The target is an outer membrane beta-barrel protein from Comamonadaceae.

Target sequence: MKTMKFKFLALAALTCLSTTVMAQNIKGYIGFGGGSAFSSIKNTSTGNTSDYSTSSSVFFGGARINENFAVEAEYLSTGDFKDTGVHLKASGYGLSGVFSKPVGNWTFSGKVGLTSISTKLSATPGYVLTVPADQTKAGISFGGMIDYSFTQHAALRVALSSYDYEAGAGALSGRMGTLNVAGVFSF

Starting minibinder sequence: SMEDYLDEELEKLIKELKEEYPKASGKMKESIGYLIQMAEAALNNDVDAFIKAFMDLAEVAAR

Backbone model:
Amino acid sequence: MKTMKFKFLALAALTCLSTTVMAQNIKGYIGFGGGSAFSSIKNTSTGNTSDYSTSSSVFFGGARINENFAVEAEYLSTGDFKDTGVHLKASGYGLSGVFSKPVGNWTFSGKVGLTSISTKLSATPGYVLTVPADQTKAGISFGGMIDYSFTQHAALRVALSSYDYEAGAGALSGRMGTLNVAGVFSF
Amino acid sequence: SMEDYLDEELEKLIKELKEEYPKASGKMKESIGYLIQMAEAALNNDVDAFIKAFMDLAEVAAR
């Protein structure tokens, strides 16, 4: 991940978190879930685009600064995006600002953040990779979430997110989308 | 430069947190400790360490 963008977001997050911790106002949460990952994969040599889907898994933790703002970290992992001769798997970490509007037991949120997405290409039998198998790319994530709170400690989240990735030393690129359902546990 | 400014602000934050750390106890001390780890990770451009320390902070808040 490029230093300038990360340092700016990190400083902003740290300033908010430090203020909240020092005022003893921090309210933490964790969550996990899964669903589907989707990608339109562009071959940068040909310009061709193909659409793929697979499973996704997510774990996340966050600090709620106030009812309208939280800082959230996540780990995501996908199944294999499959094509003839090659499989692609993605995993990574992200840190996001989460902007929320609670309405009764519902919370409508958007997020924007930075990610580090690692991709792995695997050749199927009878094929050979002509590009590096592994790549990690820093990028921007954004998404939206709707949470329904059953109690002050438990909620269900439906989240739609978008992530930057590259694979094969830039031979493949695109944005990966996820649609996840997760349990959220607050303190 | 902007990066020099960000580094200076991160170092200032680290200093402030380290001054508060020995005064704190319990969950507050653990939380300040993870904030220090996050700030040092940011200064070193270590995204993985930053996210890990943040997840640890969230866990402290959960307890």
């Amino acid at each position: 991940m490029k230093t300038m963008k990360f340092k700016f977001l990190a400083l902003a997050a740290l300033t908010c978190l430090s203020t909240t911790v020092m005022a003893q106002n921090i309210k933490g949460y964790i969550g996990f879930g899964g669903g589907s990952a989707f990608s339109s994969i562009k071959n940068t040599s040909t310009g061709n685009t193909s659409d793929y889907s697979t499973s996704s898994s997510v774990f996340f933790g966050g600090a709620r600064i106030n009812e309208n703002f939280a800082v959230e970290a996540e780990y995501l992992s996908t199944g294999d995006f499959k094509d003839t001769g090659v499989h692609l798997k993605a995993s990574g970490y992200g840190l996001s600002g989460v902007f929320s509007k609670p309405v009764g037991n519902w919370t409508f949120s958007g997020k924007v953040g930075l990610t580090s997405i690692s991709t792995k290409l695997s050749a199927t039998p009878g094929y050979v990779l002509t590009v590096p198998a592994d790549q990690t790319k820093a990028g921007i994530s954004f998404g939206g979430m709707i949470d329904y709170s059953f109690t002050q400690h438990a909620a269900l989240r439906v989240a739609l997110s978008s992530y930057d990735y590259e694979a094969g030393a830039g031979a493949l690129s695109g944005r990966m989308g996820t649609l996840n359902v997760a349990g959220v546990f607050s303190f | 430069s902007m990066e020099d400014y960000l580094d200076e602000e991160l170092e200032k934050l680290i200093k402030e947190l380290k001054e508060e750390y020995p005064k704190a106890s319990g969950k507050m001390k653990e939380s300040i400790g993870y904030l220090i780890q996050m700030a040092e990770a940011a200064l070193n451009n270590d995204v993985d360490a930053f996210i890990k320390a943040f997840m640890d902070l969230a866990e402290v808040a959960a307890r």

All structures and effects on binding described here come from computed models of the complex, not from measurements.

## Variant 1: L35W

L35, in the binder's second helix, lay against target L17, S18 and V21. The L35W mutation was expected to reduce affinity, and the variant could not be placed reliably on the target. An indole ring may have been too bulky for a position pressed against a target helix. The starting design remained the parent.

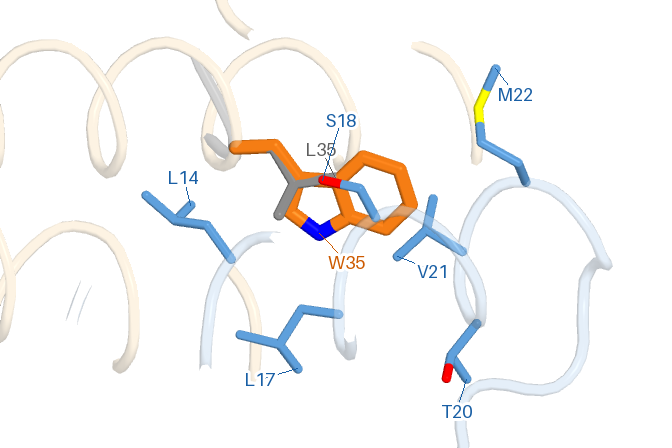
L35W laid onto the parent's pose near target L17, S18 and V21, with the old side chain gray, the new one orange and target residues blue. These views use one predicted model apiece and draw its polar contacts as dashes; only those that persist from model to model count as bonds in the text.

## Variant 2: E3D and M28N

Binder E3, in the first helix, touched target M4 and formed a salt bridge with K7, while M28, in the second, met target V21, M22 and Q24. Together, E3D and M28N were computed to be about neutral. D3 kept the salt bridge, but N28 only grazed V21 and Q24. The pose shifted, loosening some second-helix contacts and bringing binder F54 against target I30 and F32, so gains may have offset losses. Neither mutation was kept.

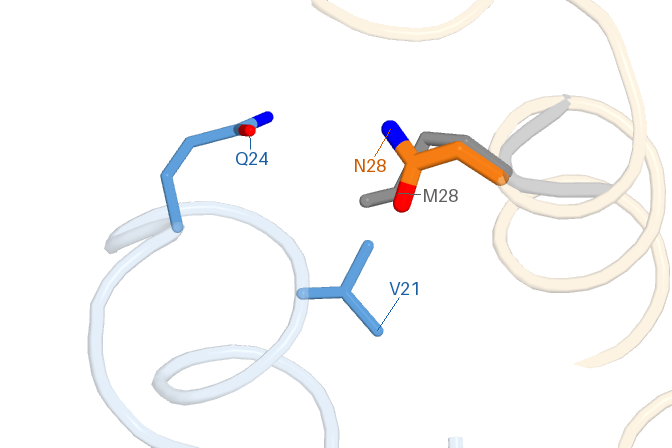
M28N near target V21 and Q24, with the parent binder laid onto the variant's pose.

## Variant 3: A42I and F50Y

Binder A42, in the second helix, lightly brushed target F6, K7, A10 and L14. F50, in the third, rested on target F6, A10, L14 and L95. With A42I and F50Y, the variant came out level in the prediction and was set aside. I42 reached target K7, A10 and L11, while Y50 hydrogen-bonded to the A10 backbone but lost L14. The larger side chains seemed to redistribute the packing without improving it.

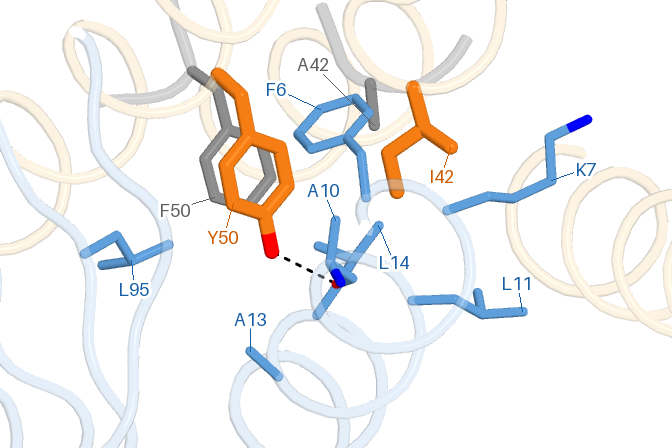
A42I and F50Y among target F6, K7, A10, L11, L14 and L95.

## Variant 4: A39L

The methyl group of binder A39, in the second helix, sat against target L14. A39L came out behind in the prediction, with no dependable binding pose. Alanine probably already filled the available space, and a larger side chain may have held the helices apart.

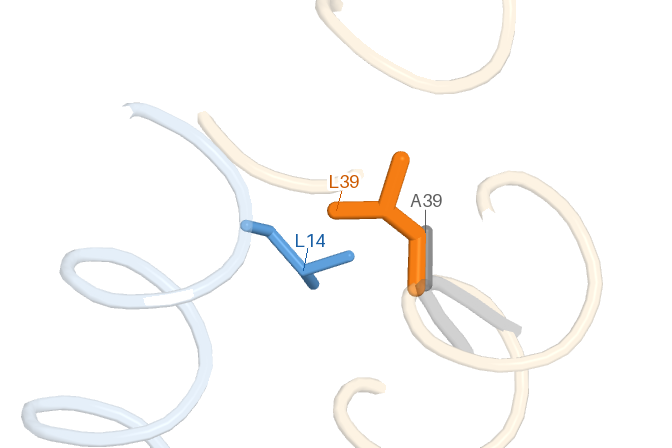
A39L laid onto the parent's pose beside target L14.

## Variant 5: L17I

The binder's own L17, in its first helix, made only glancing contact with target S18. L17I was computed to be unfavorable and left the pose uncertain. So marginal a contact did not explain the result, although beta-branched isoleucine might have disturbed the packing of the binder's helices.

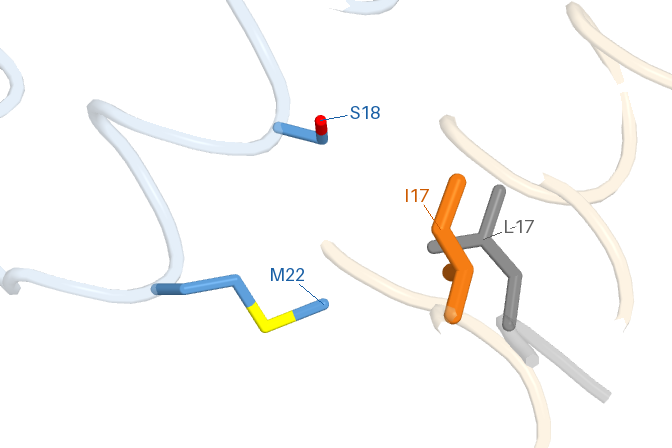
L17I near target S18 and M22.

## Variant 6: L6R

Binder L6, in the first helix, leaned on target K7 and F8. L6R was expected to reduce affinity, and no trustworthy pose emerged. Leucine suited the aromatic ring and the aliphatic stem of the lysine, so losing that nonpolar surface was a likely cause. Placing a positive charge beside K7 may have added to the cost.

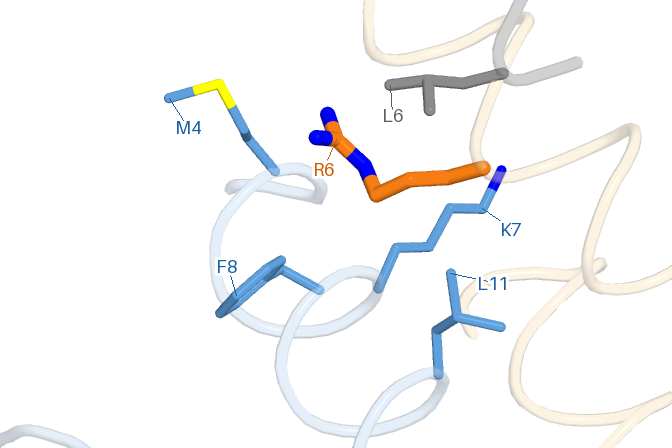
L6R near target M4, K7, F8 and L11.

## Variant 7: A58F and A62L

In the binder's third helix, A58 skimmed target Y29 and G62, and A62 touched target F187. The combination of A58F and A62L was expected to leave affinity about the same. F58 spread over target Y29, I30, G61 and G62, while L62 stayed on F187. There was evidently room for bulk, but the contacts did not reveal why it brought no gain. The parent was retained.

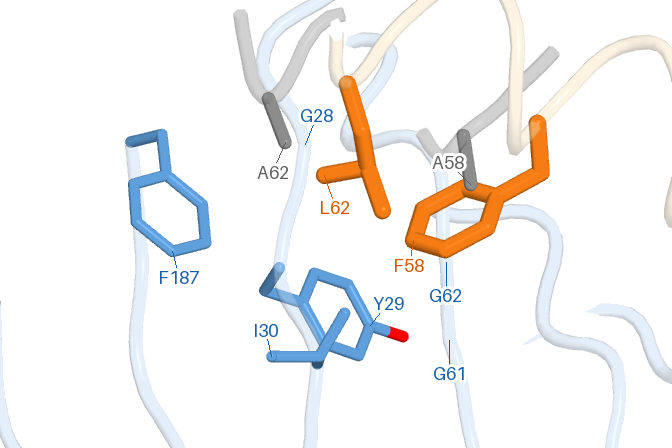
A58F and A62L near target Y29, I30, G61, G62 and F187.

## Variant 8: E3Q and L6N

Binder E3 contacted target M4 and paired with K7, and L6 adjoined target K7 and F8. Carrying both E3Q and L6N, the variant came out behind in the prediction and lacked a convincing pose. Either the lost charge or the lost hydrophobic surface could have been responsible, though the earlier L6R result was consistent with a need for a nonpolar residue at position 6.

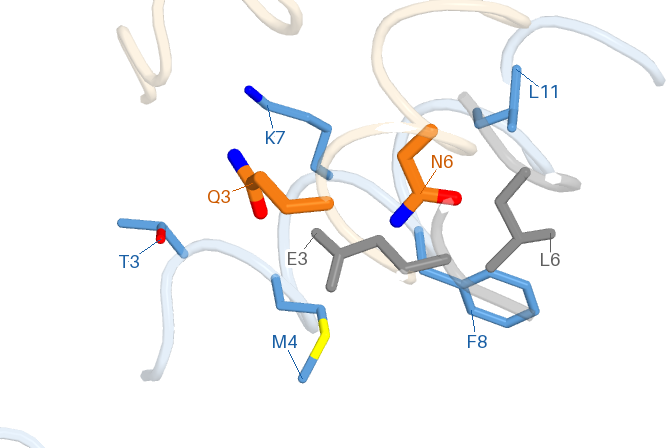
E3Q and L6N near target M4, K7 and F8.

## Variant 9: D48N and F50M

Binder D48, in the third helix, was only just in reach of target Y93, and F50 contacted target F6, A10, L14 and L95. D48N with F50M was computed to make little difference, and the pair was not kept. N48 hydrogen-bonded to target S116, and M50 preserved the partners of the phenylalanine. Position 50 therefore appeared to accept a sizable hydrophobic side chain with or without a ring.

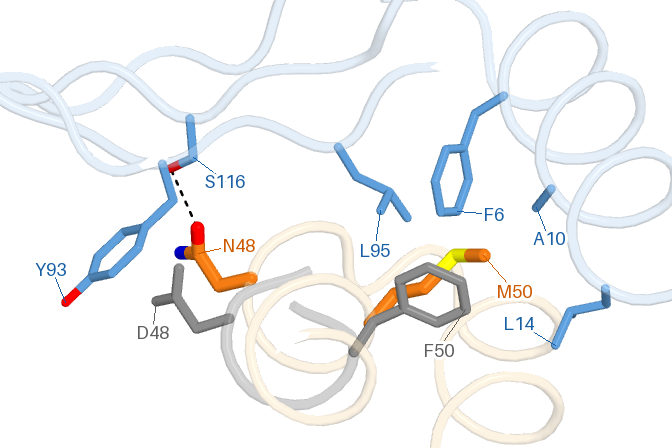
D48N and F50M near target F6, A10, L14, Y93, L95 and S116.

## Variant 10: E3S and A39I

Binder E3 lay by target M4 and K7, and A39 faced target L14. The pairing of E3S with A39I was computed to be unfavorable, and its placement on the target was unreliable. Isoleucine may have crowded L14, as suspected for A39L, but serine also removed the charge opposite K7, and the effects could not be separated.

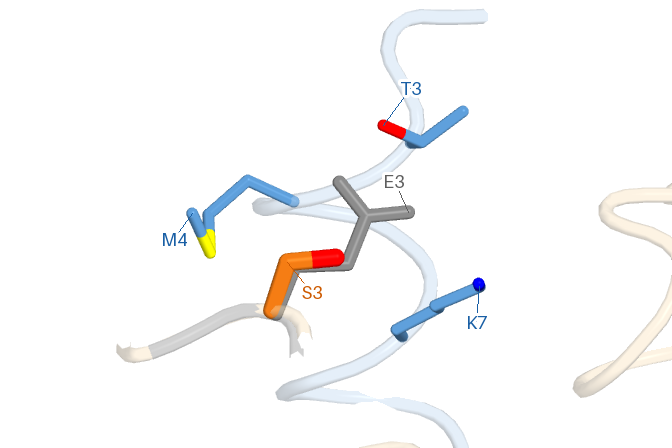
E3S laid onto the parent's pose near target T3, M4 and K7.

## Variant 11: M28K and A58L

Binder M28 lay along target V21, M22 and Q24, while A58 had only faint contact with target Y29 and G62. Together, M28K and A58L were expected to enhance affinity greatly, and this variant became the parent.

K28 retained M22 and Q24, L58 settled onto target G61, G62 and A63, and binder A61 gained contact with target F187. Glycine and alanine leave shallow hollows on a beta sheet, which leucine could plausibly fill. Bulk alone seemed insufficient, since the variant containing F58 had brought no gain. Neither mutation was tested alone, so the credit belonged to the pair.

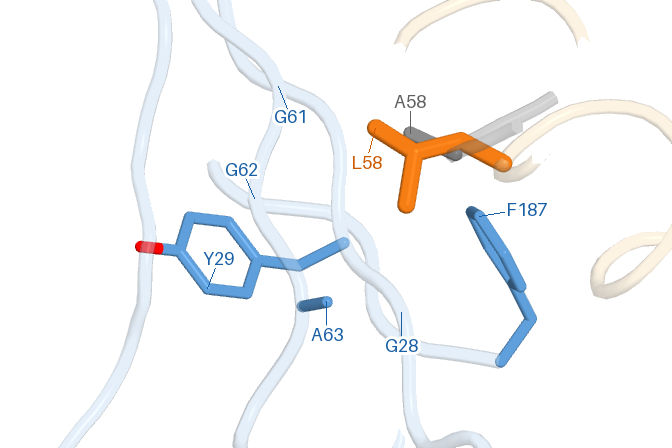
A58L near target G61, G62, A63 and F187.

## Variant 12: D48N and F54H

In the new parent, binder D48 touched and hydrogen-bonded to target Y93. F54, also in the third helix, bridged target L17 in the helix and G62, A63, V71 and A73 in the strands. With D48N and F54H, the variant came out far behind in the prediction.

N48 made no lasting contact, H54 merely brushed target L17, and binder K28, N45 and V47 also lost contacts. A smaller, polar ring probably suited this hydrophobic patch poorly, although the lost hydrogen bond to Y93 may have contributed.

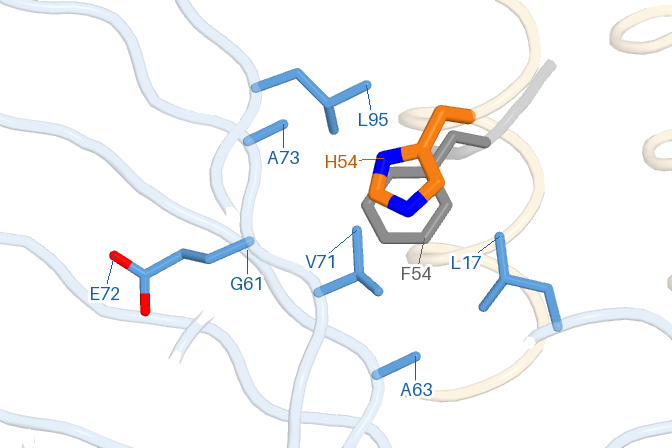
F54H near target L17, A63, V71 and A73.

## Variant 13: F54L

Binder F54, with its ring against target L17, G62, A63, V71 and A73, was next changed on its own. F54L was computed to be strongly unfavorable. L54 kept only a trace of contact with target L17, while binder V47 and D48 lost their contacts with target Y93, and F50 lost L95. Hydrophobicity alone was thus not enough. Taken with F54H, this suggested that the broad, nonpolar phenyl ring anchored the third helix on the sheet.

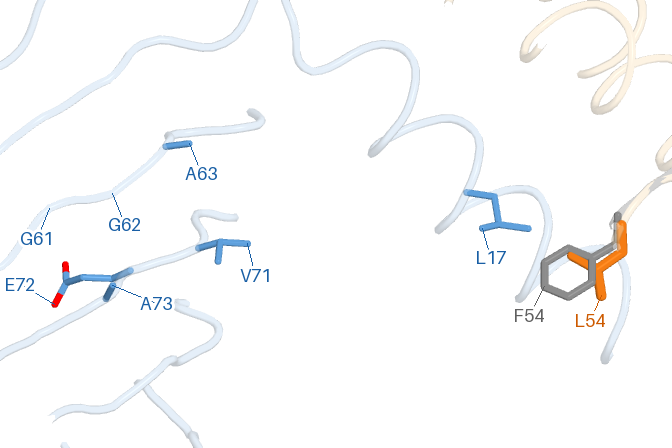
F54L near target L17, G62, A63, V71 and A73.

## Variant 14: M55F

Binder M55, in the third helix, rested on target F59 and G61. M55F came out ahead in the prediction, and the variant became the parent. F55 kept those partners and added target F60, A73 and Y75. Its flat ring probably covered the small G61 and A73 more fully while meeting the aromatic residues around them.

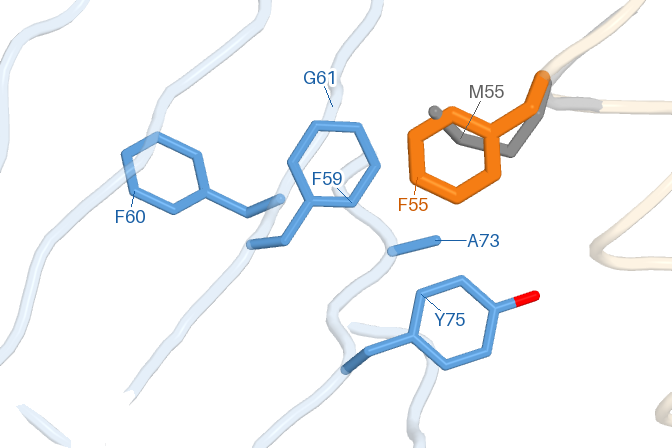
M55F among target F59, F60, G61, A73 and Y75.

## Variant 15: E9K

Binder E9, in the first helix, lay against target L11. Reversing its charge with E9K was expected to have little effect on affinity, and the parent stood. K9 still touched L11, suggesting that this contact relied on the carbon portion of the side chain and not on its charged tip.

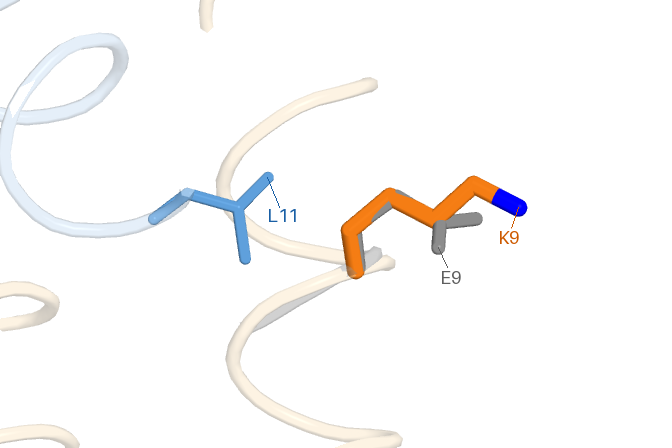
E9K beside target L11.

## Variant 16: D7N

Binder D7, in the first helix, formed a salt bridge with target K7. D7N came out about even in the prediction and was not adopted. N7 hydrogen-bonded to the same lysine, so a neutral acceptor appeared adequate here, perhaps because binder E3 still supplied a negative charge nearby.

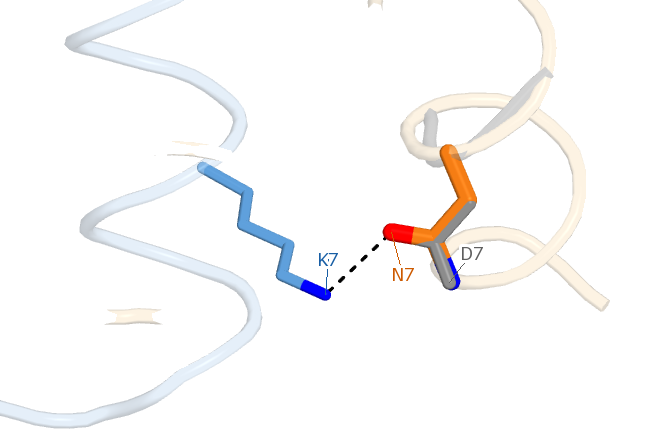
D7N beside target K7.

## Variant 17: E9L

Binder E9, the neighbor of target L11, was next replaced by leucine. E9L was computed to be roughly neutral, leaving the parent in place. L9 maintained the contact but found no new partner. As with E9K, the position behaved like an edge of the interface, where side-chain chemistry mattered little.

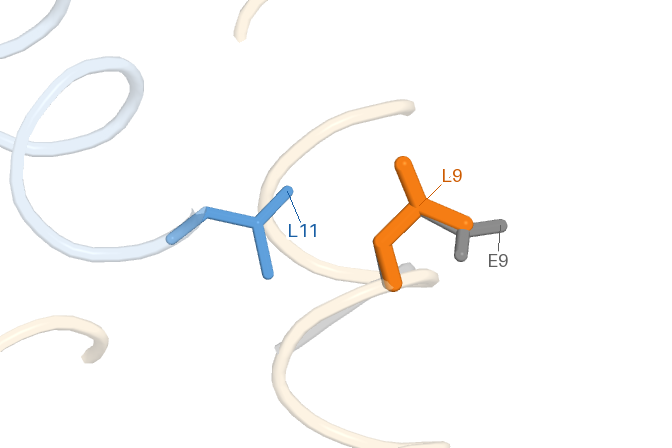
E9L beside target L11.

## Variant 18: E9A and F55D

Binder E9 touched target L11, and F55 covered target F59, F60, G61, A73 and Y75. Combining E9A and F55D was expected to reduce affinity sharply. A9 still reached L11, but D55 had no persistent partner, and binder I51 lost target Y75. Given the earlier tolerance at position 9, the likelier cause was the exchange of an aromatic ring for a short carboxylate on a nonpolar surface, though F55D was not tested alone.

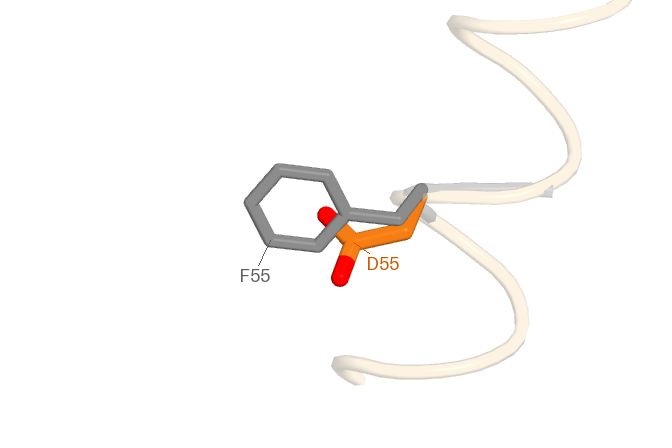
F55D, with the parent binder laid onto the variant's pose and no target residue drawn.

## The final design

The best design overall was variant 14, carrying M28K, M55F and A58L. It came out far ahead of the starting design in the prediction, with a confidently modelled interface.

Final sequence: SMEDYLDEELEKLIKELKEEYPKASGKKKESIGYLIQMAEAALNNDVDAFIKAFFDLLEVAAR

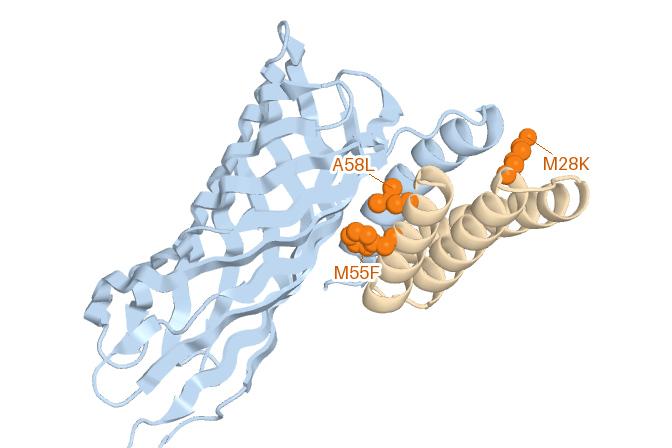
The final complex, with the target pale blue, the binder pale orange and the side chains that differ from the start shown as orange spheres.

## What the target asks of a binder

The predictions favored a largely hydrophobic binder face that engaged both the target's N-terminal helix and its strands. On the strands, they favored phenylalanine at binder position 54, over target A63, V71 and A73, and again at 55, among target F59, G61 and Y75. Leucine at 58, over target G61 to A63, was favored in combination with lysine at 28. Position 50 appeared to accept several large, mostly nonpolar side chains.

Along the target helix, the models favored leucine at binder positions 6 and 35 and a small residue at 39, facing target L14. An acidic residue at 3 was the cautious choice opposite target K7, although its charge was never removed in isolation. Position 7 accepted a neutral amide, and position 9 tolerated both lysine and leucine.

The predictions argued against added bulk at binder positions 35 and 39, isoleucine at 17, polar or charged residues at 6 and 55 and, most clearly, giving up the phenyl ring at 54.